# Shaping a minibinder against a Pseudomonas DUF6957 protein

The starting design is a 63-residue minibinder with two helices and two strands, and it rests mainly through its helices on the target, a DUF6957 domain-containing protein from Pseudomonas.

Target sequence: MWLSETIKVGKVEAALVADLLSEHGLSLEGDGQPDDVIVETACANNQGQPFYVVRDWLLLDIMVPSDVEDDLKAMGLQPTVVFANTVVYDSKARGSRVGAIRSSFQRVLDDYTFESMHTRFVLAGPGMRKHVSLPALLALENA

Starting binder: MIKIIKMTKSEKKKLRKIVKSLIENGSHFSPRQLFILELQWILLPSDDDDDDDEEEVEIYFLR

Structure prediction before any mutation:
């Protein structure tokens, strides 16, 4: 399922698909509550800030040179992003929406909430965490 | 979209500052747009001596 979606996305670049498949992912559980409960809690906890509740998520730790990592840390960021195939709730739309979503770089990951500089992503249900090379990630953005 | 543009080191430093400002003040950008800006920022070198030579730079176009 998620692997099938990744292979479909990776059809654009064979090297990207091979890179994503070459490392074993770490399985993570995420917030195990029903979607309605997660959404209700997220609405209460994130008033006034944009947020998403997502399923089928993948945390990508991007392998970057140490000077790039230092620059990110100086901005309060880490070289990690989240990709999710399902958007259960988009706070701006006040409902679900079709399509996958990708975050910007991580500020904080705590209590099943991935926080980027301007947006929060509540991670519902099981997901994975993988390393990815920077060239592979850049190839994905060539389209 | 990616475009290849020749830039001097001075122009790259100016662009890097602009991109950083867009990221920091970019609450109106989508998560994908912010990701593209952050990618652009990390790809612009921060520490080089003055150099008059132009070189090709990949510019990631926001959508």
């Amino acid at each position: 399922m998620w692997l099938s979606e990744t292979i479909k996305v990776g059809k654009v670049e064979a090297a990207l698909v091979a890179d994503l498949l070459s490392e074993h992912g770490l399985s993570l559980e995420g917030d195990g509550q029903p979607d309605d409960v997660i959404v209700e809690t997220a609405c209460a906890n994130n008033q006034g800030q944009p947020f998403y509740v997502v399923r089928d998520w993948l945390l990508l730790d991007i392998m970057v040179p140490s000077d790039v990592e230092d620059d990110l840390k100086a901005m309060g960021l880490q070289p990690t992003v989240v990709f999710a195939n399902t958007v259960v709730y988009d706070s701006k739309a006040r409902g679900s929406r079709v399509g996958a979503i990708r975050s910007s770089f991580q500020r904080v990951l705590d209590d099943y909430t991935f926080e980027s500089m301007h947006t929060r992503f509540v991670l519902a249900g099981p997901g994975m965490r993988k390393h990815v090379s920077l060239p592979a990630l850049l190839a994905l953005e060539n389209a | 979209m990616i475009k290849i543009i020749k830039m001097t080191k001075s122009e790259k430093k100016k662009l890097r500052k602009i991109v950083k400002s867009l990221i920091e003040n970019g609450s109106h950008f989508s998560p994908r747009q912010l990701f593209i800006l952050e990618l652009q920022w990390i790809l612009l070198p921060s520490d080089d001596d003055d150099d008059d030579d132009e070189e090709e730079v990949e510019i990631y176009f926001l959508r």

However believable, all structures and binding effects described here are computed rather than measured.

The binder's second helix supplies most of the interface. Its F35, L39, W41, I42 and L43 lie against a largely hydrophobic surface that includes target V68, L72, V81, F105, L137 and L138. The first helix runs past target D71, M75 and H118, and the first strand reaches target N142. Each mutant is compared with the baseline, the best design up to that point, and mutations always refer to the binder.

## The two helices

The first mutation is R16E, in the first helix, where the arginine forms a salt bridge with target D71. Predicted affinity falls sharply. The binder can no longer be placed reliably on the target, probably because an attraction has become a repulsion between two carboxylates.

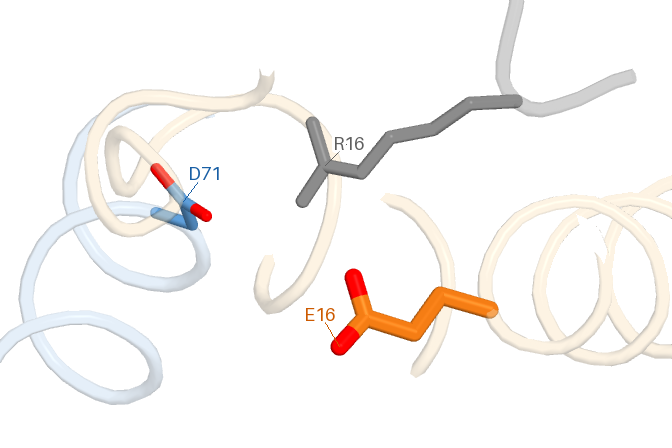
R16E overlaid on the earlier design's pose near target D71, with the old side chain in gray, the new one in orange and the target in blue. These views use one predicted model apiece and draw its polar contacts as dashes; only those that persist from model to model count as bonds in the text.

F35I changes a second-helix phenylalanine that lies against target V81, R102, S104, L137 and E141. The result is a large decrease in predicted affinity, and no dependable binding mode emerges. Isoleucine is also hydrophobic, so the site seems to need the size or flat shape of the ring as well.

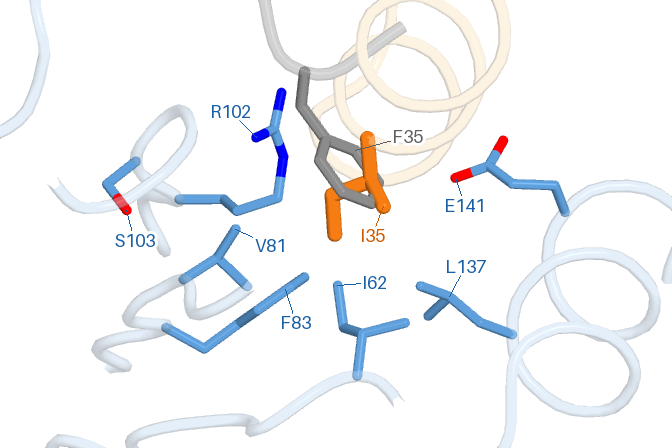
F35I among target V81, F83, R102, L137 and E141.

The next mutant pairs E24I with L34Q. Binder E24 touches target M75, and binder L34 touches target H118. Predicted affinity rises, and both mutations enter the baseline. I24 makes a backbone hydrogen bond to target H118 and Q34 stays against that histidine, while binder E38 loses contact with target S104. Glutamine may suit this fairly polar patch, although either mutation could account for the gain.

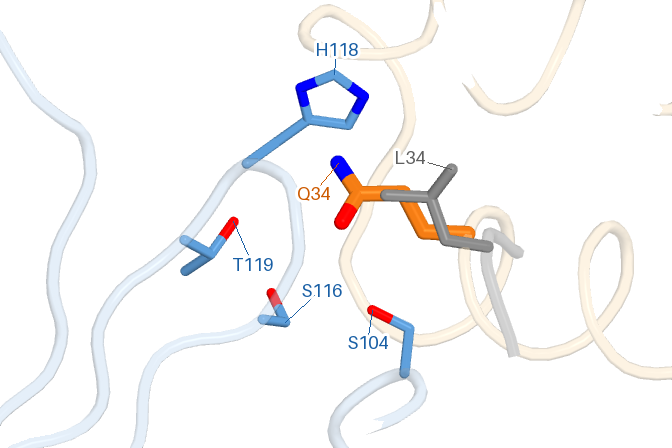
L34Q with target S104, S116, H118 and T119.

E38Q is tried together with S46D. Binder E38 lies against target F105 and hydrogen-bonds to its backbone, whereas the loop residue S46 only grazes target D71. Predicted affinity falls steeply, leaving the binder's position uncertain. An amide may accept the backbone hydrogen bond less well than a carboxylate, and the new aspartate may repel target D71. The two effects cannot be separated here.

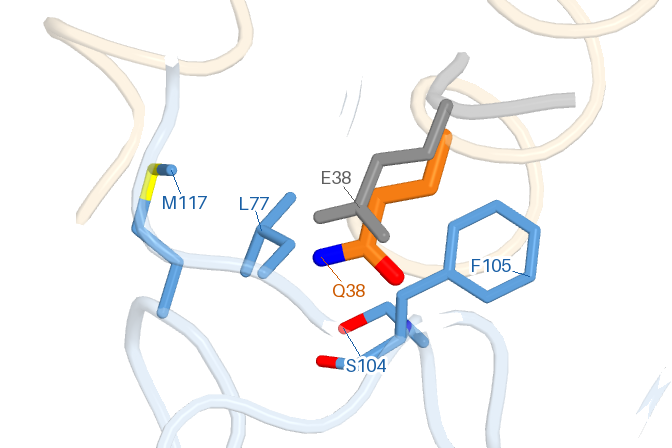
E38Q overlaid on the earlier design's pose, with target L77, S104, F105 and M117.

In the mutant combining I24E and W41R, position 24, whose backbone bonds to target H118, returns to glutamate, and arginine replaces the tryptophan covering target D71, L72 and M75. Predicted affinity decreases greatly, and no convincing complex forms in the model. Because the starting design accommodates E24, the loss of the broad indole surface is the likelier cause, though it is not tested alone.

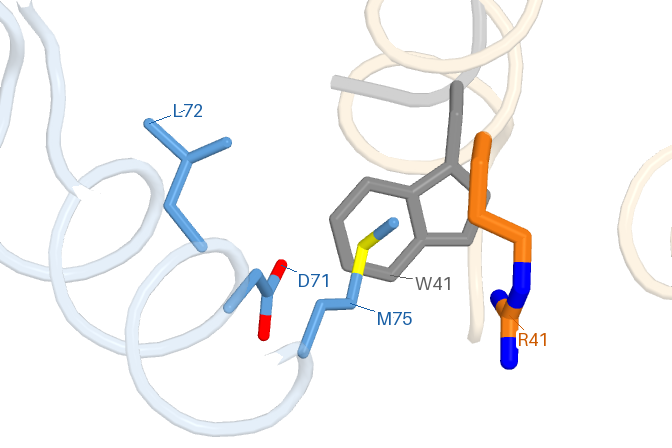
W41R facing target D71, L72 and M75.

## The loops flanking the second helix

S27G and P45K alter the loops on either side of the second helix. Binder S27 rests on target H118, while P45 has no consistent partner. Predicted affinity increases, and the pair is carried forward. K45 lies along target D67 and D71 and forms a salt bridge with the latter, G27 just brushes target K92 and H118, and binder Q34 gains contact with target S104. A positive charge beside two aspartates is a plausible explanation, but both mutations also give the backbone more freedom.

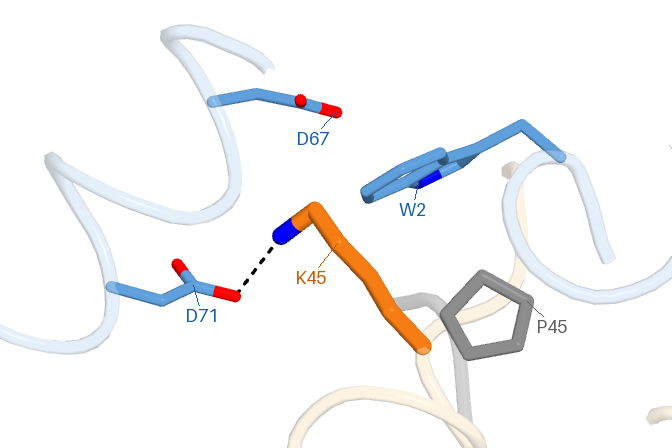
P45K beside target W2, D67 and D71.

## The strands and the hydrophobic face

I2L and E58P change one residue in each strand. Binder I2 sits against target N142, and E58 skims target I7. Predicted affinity is essentially unchanged, so the baseline stays. L2 meets target N142 only lightly, P58 has no lasting contact, and binder I23 leaves target M117. These contacts seem to contribute little here.

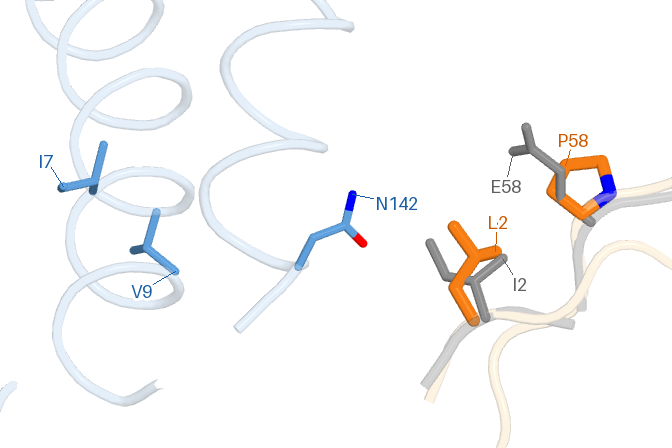
E58P and I2L with target I7, V9 and N142.

L39I substitutes an isomer for the second-helix leucine that touches target L138. Predicted affinity holds steady, and the mutation is not kept. I39 reaches both target F105 and L138, but binder I23 parts from target M117 and binder G26 loses a backbone hydrogen bond to target H118. Binder R32 also moves away from the like charge of target R102. The gains and losses may roughly cancel.

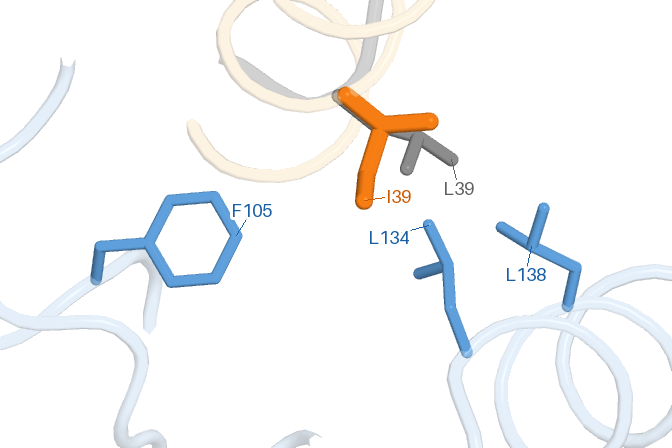
L39I with target F105, L134 and L138.

M1G removes an N-terminal side chain with no regular target contact, and the accompanying I42V shortens a second-helix residue that meets target V68, L72 and F105. There is no appreciable change in predicted affinity, and neither is adopted. V42 retains target V68 and L72 but not F105, while G1 grazes target N142. In this setting, one methyl group at position 42 appears dispensable.

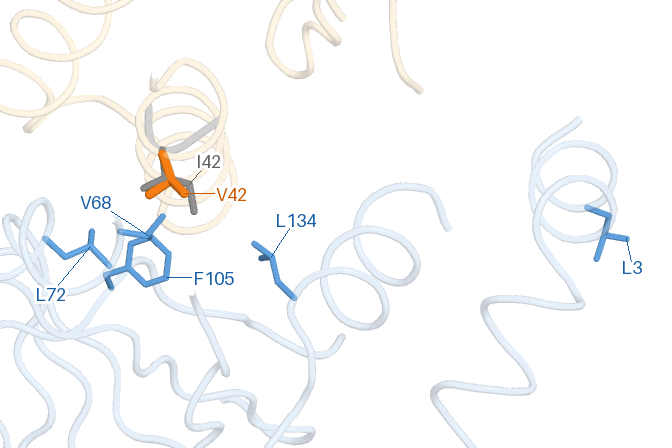
I42V among target V68, L72, F105 and L134.

I2L, at the contact with target N142, now comes with E55P, at a second-strand position that does not steadily touch the target. Predicted affinity falls markedly. L2 keeps only a faint contact, P55 makes none, and the links from binder I23 to target M117 and from binder G26 to target H118 disappear. L39I loses the same links without penalty, so the contacts explain little. Proline, which lacks a backbone amide hydrogen, may disturb the strand at this position.

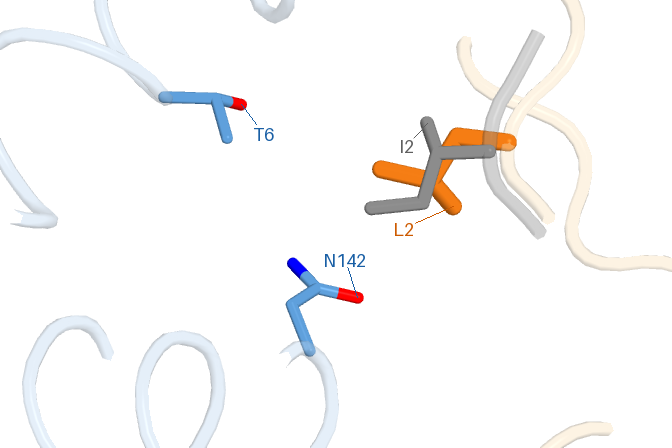
I2L near target T6 and N142.

E58P is then made alone, replacing the glutamate that lightly touches target I7. Predicted affinity stays level, and the baseline stands. P58 has no persistent partner, and binder I23 again loses target M117. Position 58 evidently tolerates proline, so any harm proline does to this strand would depend on where it sits.

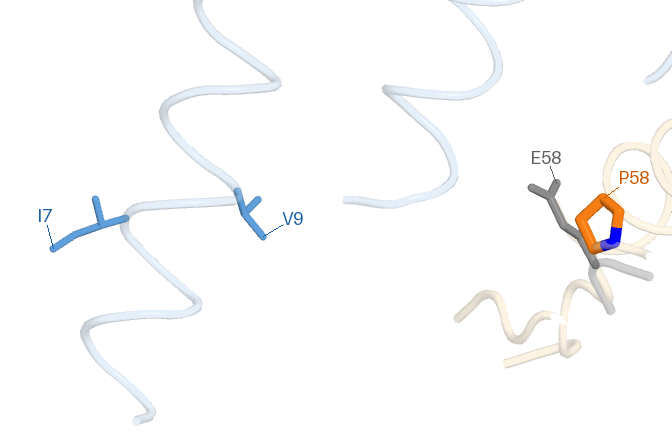
E58P near target I7 and V9.

## The charged ends of the interface

K45N and D47W change the loop after the second helix. Binder K45 contacts target D67 and forms a salt bridge with target D71, while D47 has no stable contact. Predicted affinity decreases. N45 still touches and hydrogen-bonds to target D71, but W47 finds no partner. Binder W41 also loses target L72, as binder E38 gains target L77. The missing salt bridge is a reasonable suspect, although the new tryptophan may share the blame.

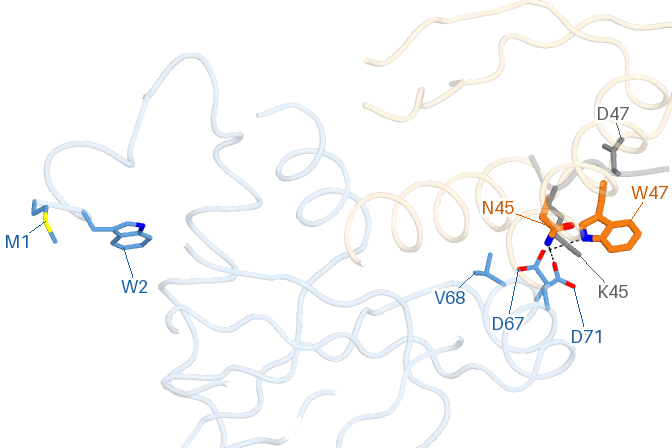
K45N and D47W with target W2, D67, V68 and D71.

R32D reverses a charge near the start of the second helix, where the arginine pairs with target E141 but also lies close to the positive target R102. Predicted affinity rises, and R32D joins the baseline. D32 forms a salt bridge with target R102, binder F35 regains contact with that arginine, and binder Y60 settles against target E141. Turning a repulsion into an attraction probably outweighs both the lost bridge and a new approach of binder R63 to target R102. A salt bridge is best judged together with the charges around it.

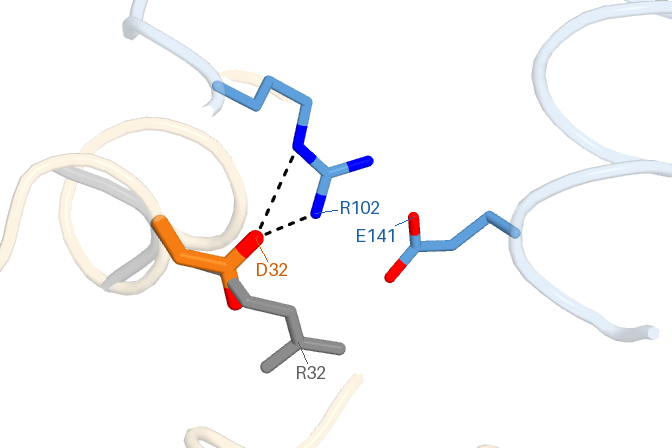
R32D with target R102 and E141.

## The central face and its margins

I2L is next tested by itself, changing the isoleucine that lies on target N142. Predicted affinity remains about the same, and the baseline keeps I2. The leucine scarcely reaches target N142, which suggests that close packing at this edge matters little on its own.

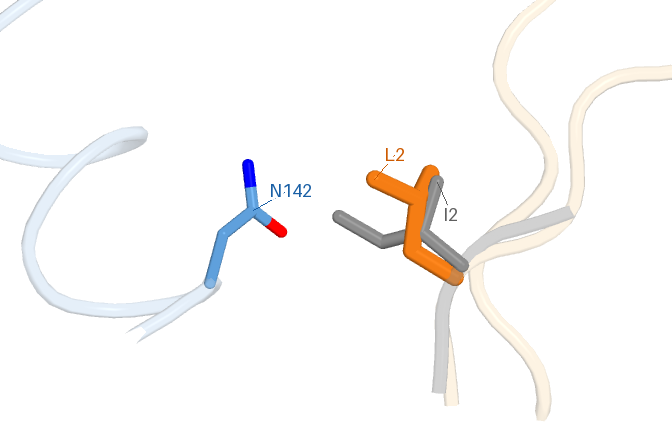
I2L beside target N142.

Combining I2L with L39I alters the residues that touch target N142 and L138, respectively. This time predicted affinity falls. I39 adds target F105, but L2 comes away from the target, binder I23 loses target M117, and binder G26 and Q34 both lose target H118. Binder D32 also ends up near the like charge of target E141. Each mutation is neutral alone, L39I on the previous baseline, so small shifts in packing may be adding up.

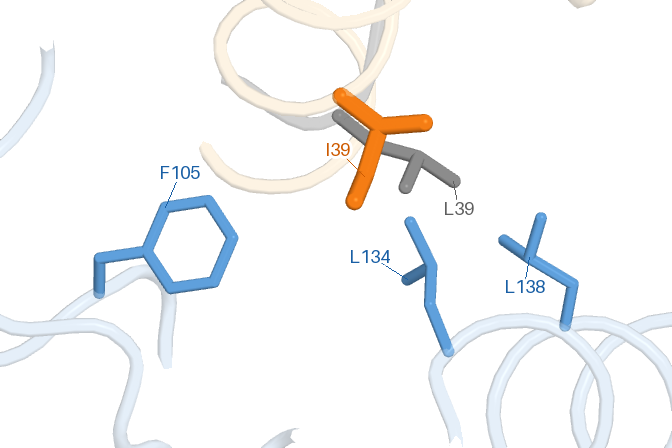
L39I against target F105, L134 and L138.

W41F and I42V shrink adjacent side chains on the second helix. Binder W41 covers target D71, L72 and M75, and I42 meets target V68, L72 and F105. A decrease in predicted affinity follows. F41 no longer reaches target L72, nor V42 target F105. Binder L43 loses target L138, and binder G26 and Q34 release target H118. The earlier tolerance of I42V points toward W41F or the combined loss of bulk, without distinguishing them.

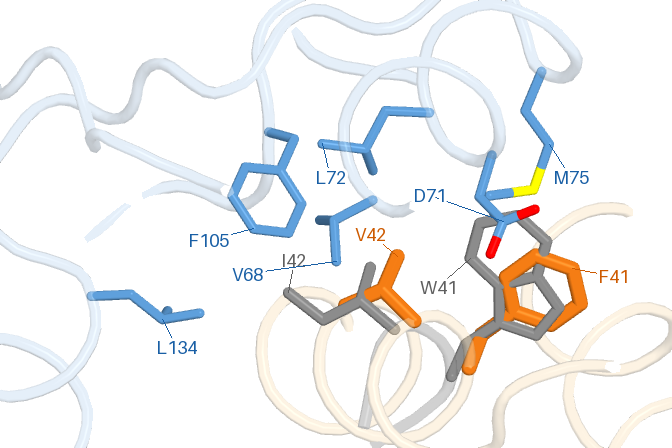
I42V and W41F with target V68, D71, L72, M75 and F105.

N25K changes a first-helix residue at the fringe of target H118, and its partner Y60D replaces the second-strand tyrosine resting on target E141. Predicted affinity falls a long way. K25 remains a marginal contact, and D60 does not engage the target. Binder G26 and Q34 lose target H118, although binder I24 gains a backbone hydrogen bond to it. Exchanging a ring for a negative charge near a glutamate is the more obvious liability, but N25K may contribute.

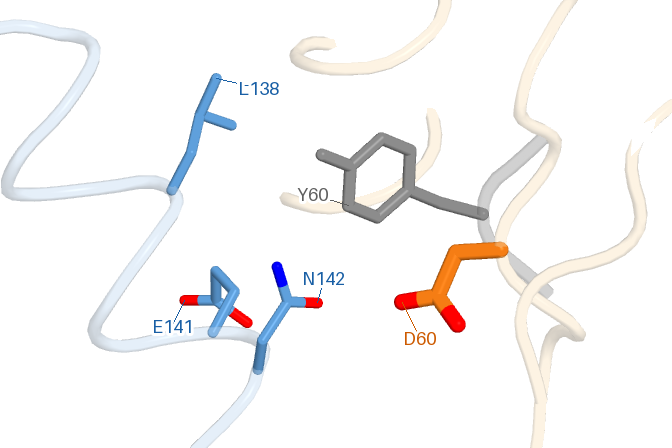
Y60D near target L138, E141 and N142.

K13R swaps one basic residue for another at a first-helix position with no sustained target contact. Predicted affinity hardly moves, and the lysine is retained. The arginine likewise stays clear of the target, so the interface probably sees little difference.

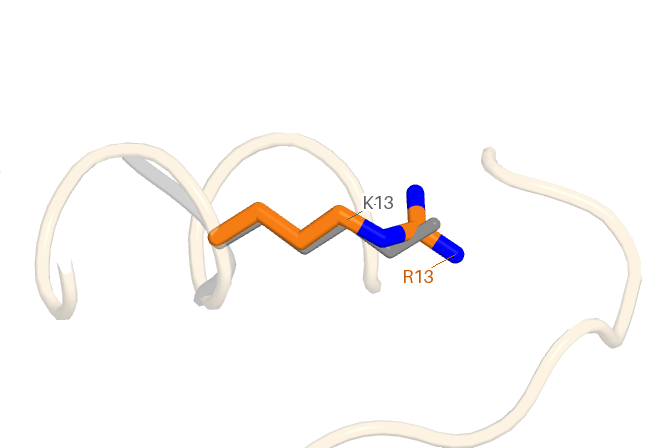
K13R, with no target residue close enough to be drawn.

## The whole interface

The best design carries E24I, S27G, R32D, L34Q and P45K. Its predicted affinity is far higher than that of the starting design, and its interface is modelled with confidence.

Final binder: MIKIIKMTKSEKKKLRKIVKSLIINGGHFSPDQQFILELQWILLKSDDDDDDDEEEVEIYFLR

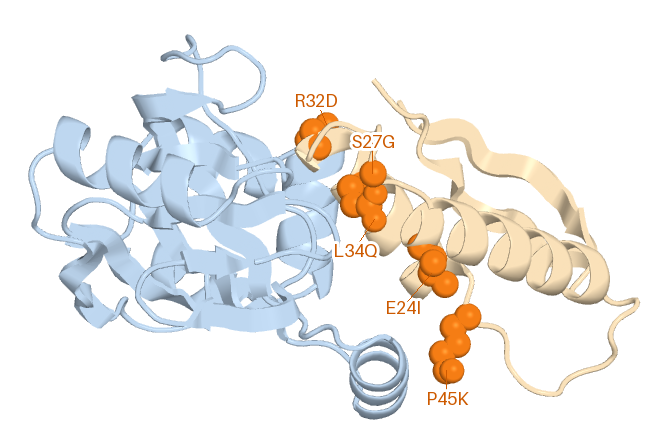
The final complex, with the target in pale blue, the binder in pale orange and the side chains that differ from the start as orange spheres.

The predictions favor a helix that presents large hydrophobic side chains to this target. Binder position 35 prefers phenylalanine to isoleucine against target V81 and L137, and paired mutations suggest keeping tryptophan at 41, over target L72 and M75. Aliphatic residues at 39, 42 and 43 complete the face. Conservative changes at 39 and 42 are tolerated in some settings but bring no gain.

Around that face, the predictions favor complementary charges: arginine at binder position 16 for target D71, aspartate at 32 for target R102, and probably lysine at 45 for target D67 and D71. With less certainty, since the evidence comes from double mutants, they also favor glutamate at 38 for the backbone of target F105, tyrosine at 60 against target E141, and the binder's I24, G27 and Q34 near target H118.

The changes to avoid are an acidic residue facing target D71, loss of the ring at binder position 35, and trimming positions 41 and 42 together. Arginine at 41, proline at 55 and aspartate at 60 also warrant caution, as each appears in a double mutant with much lower predicted affinity.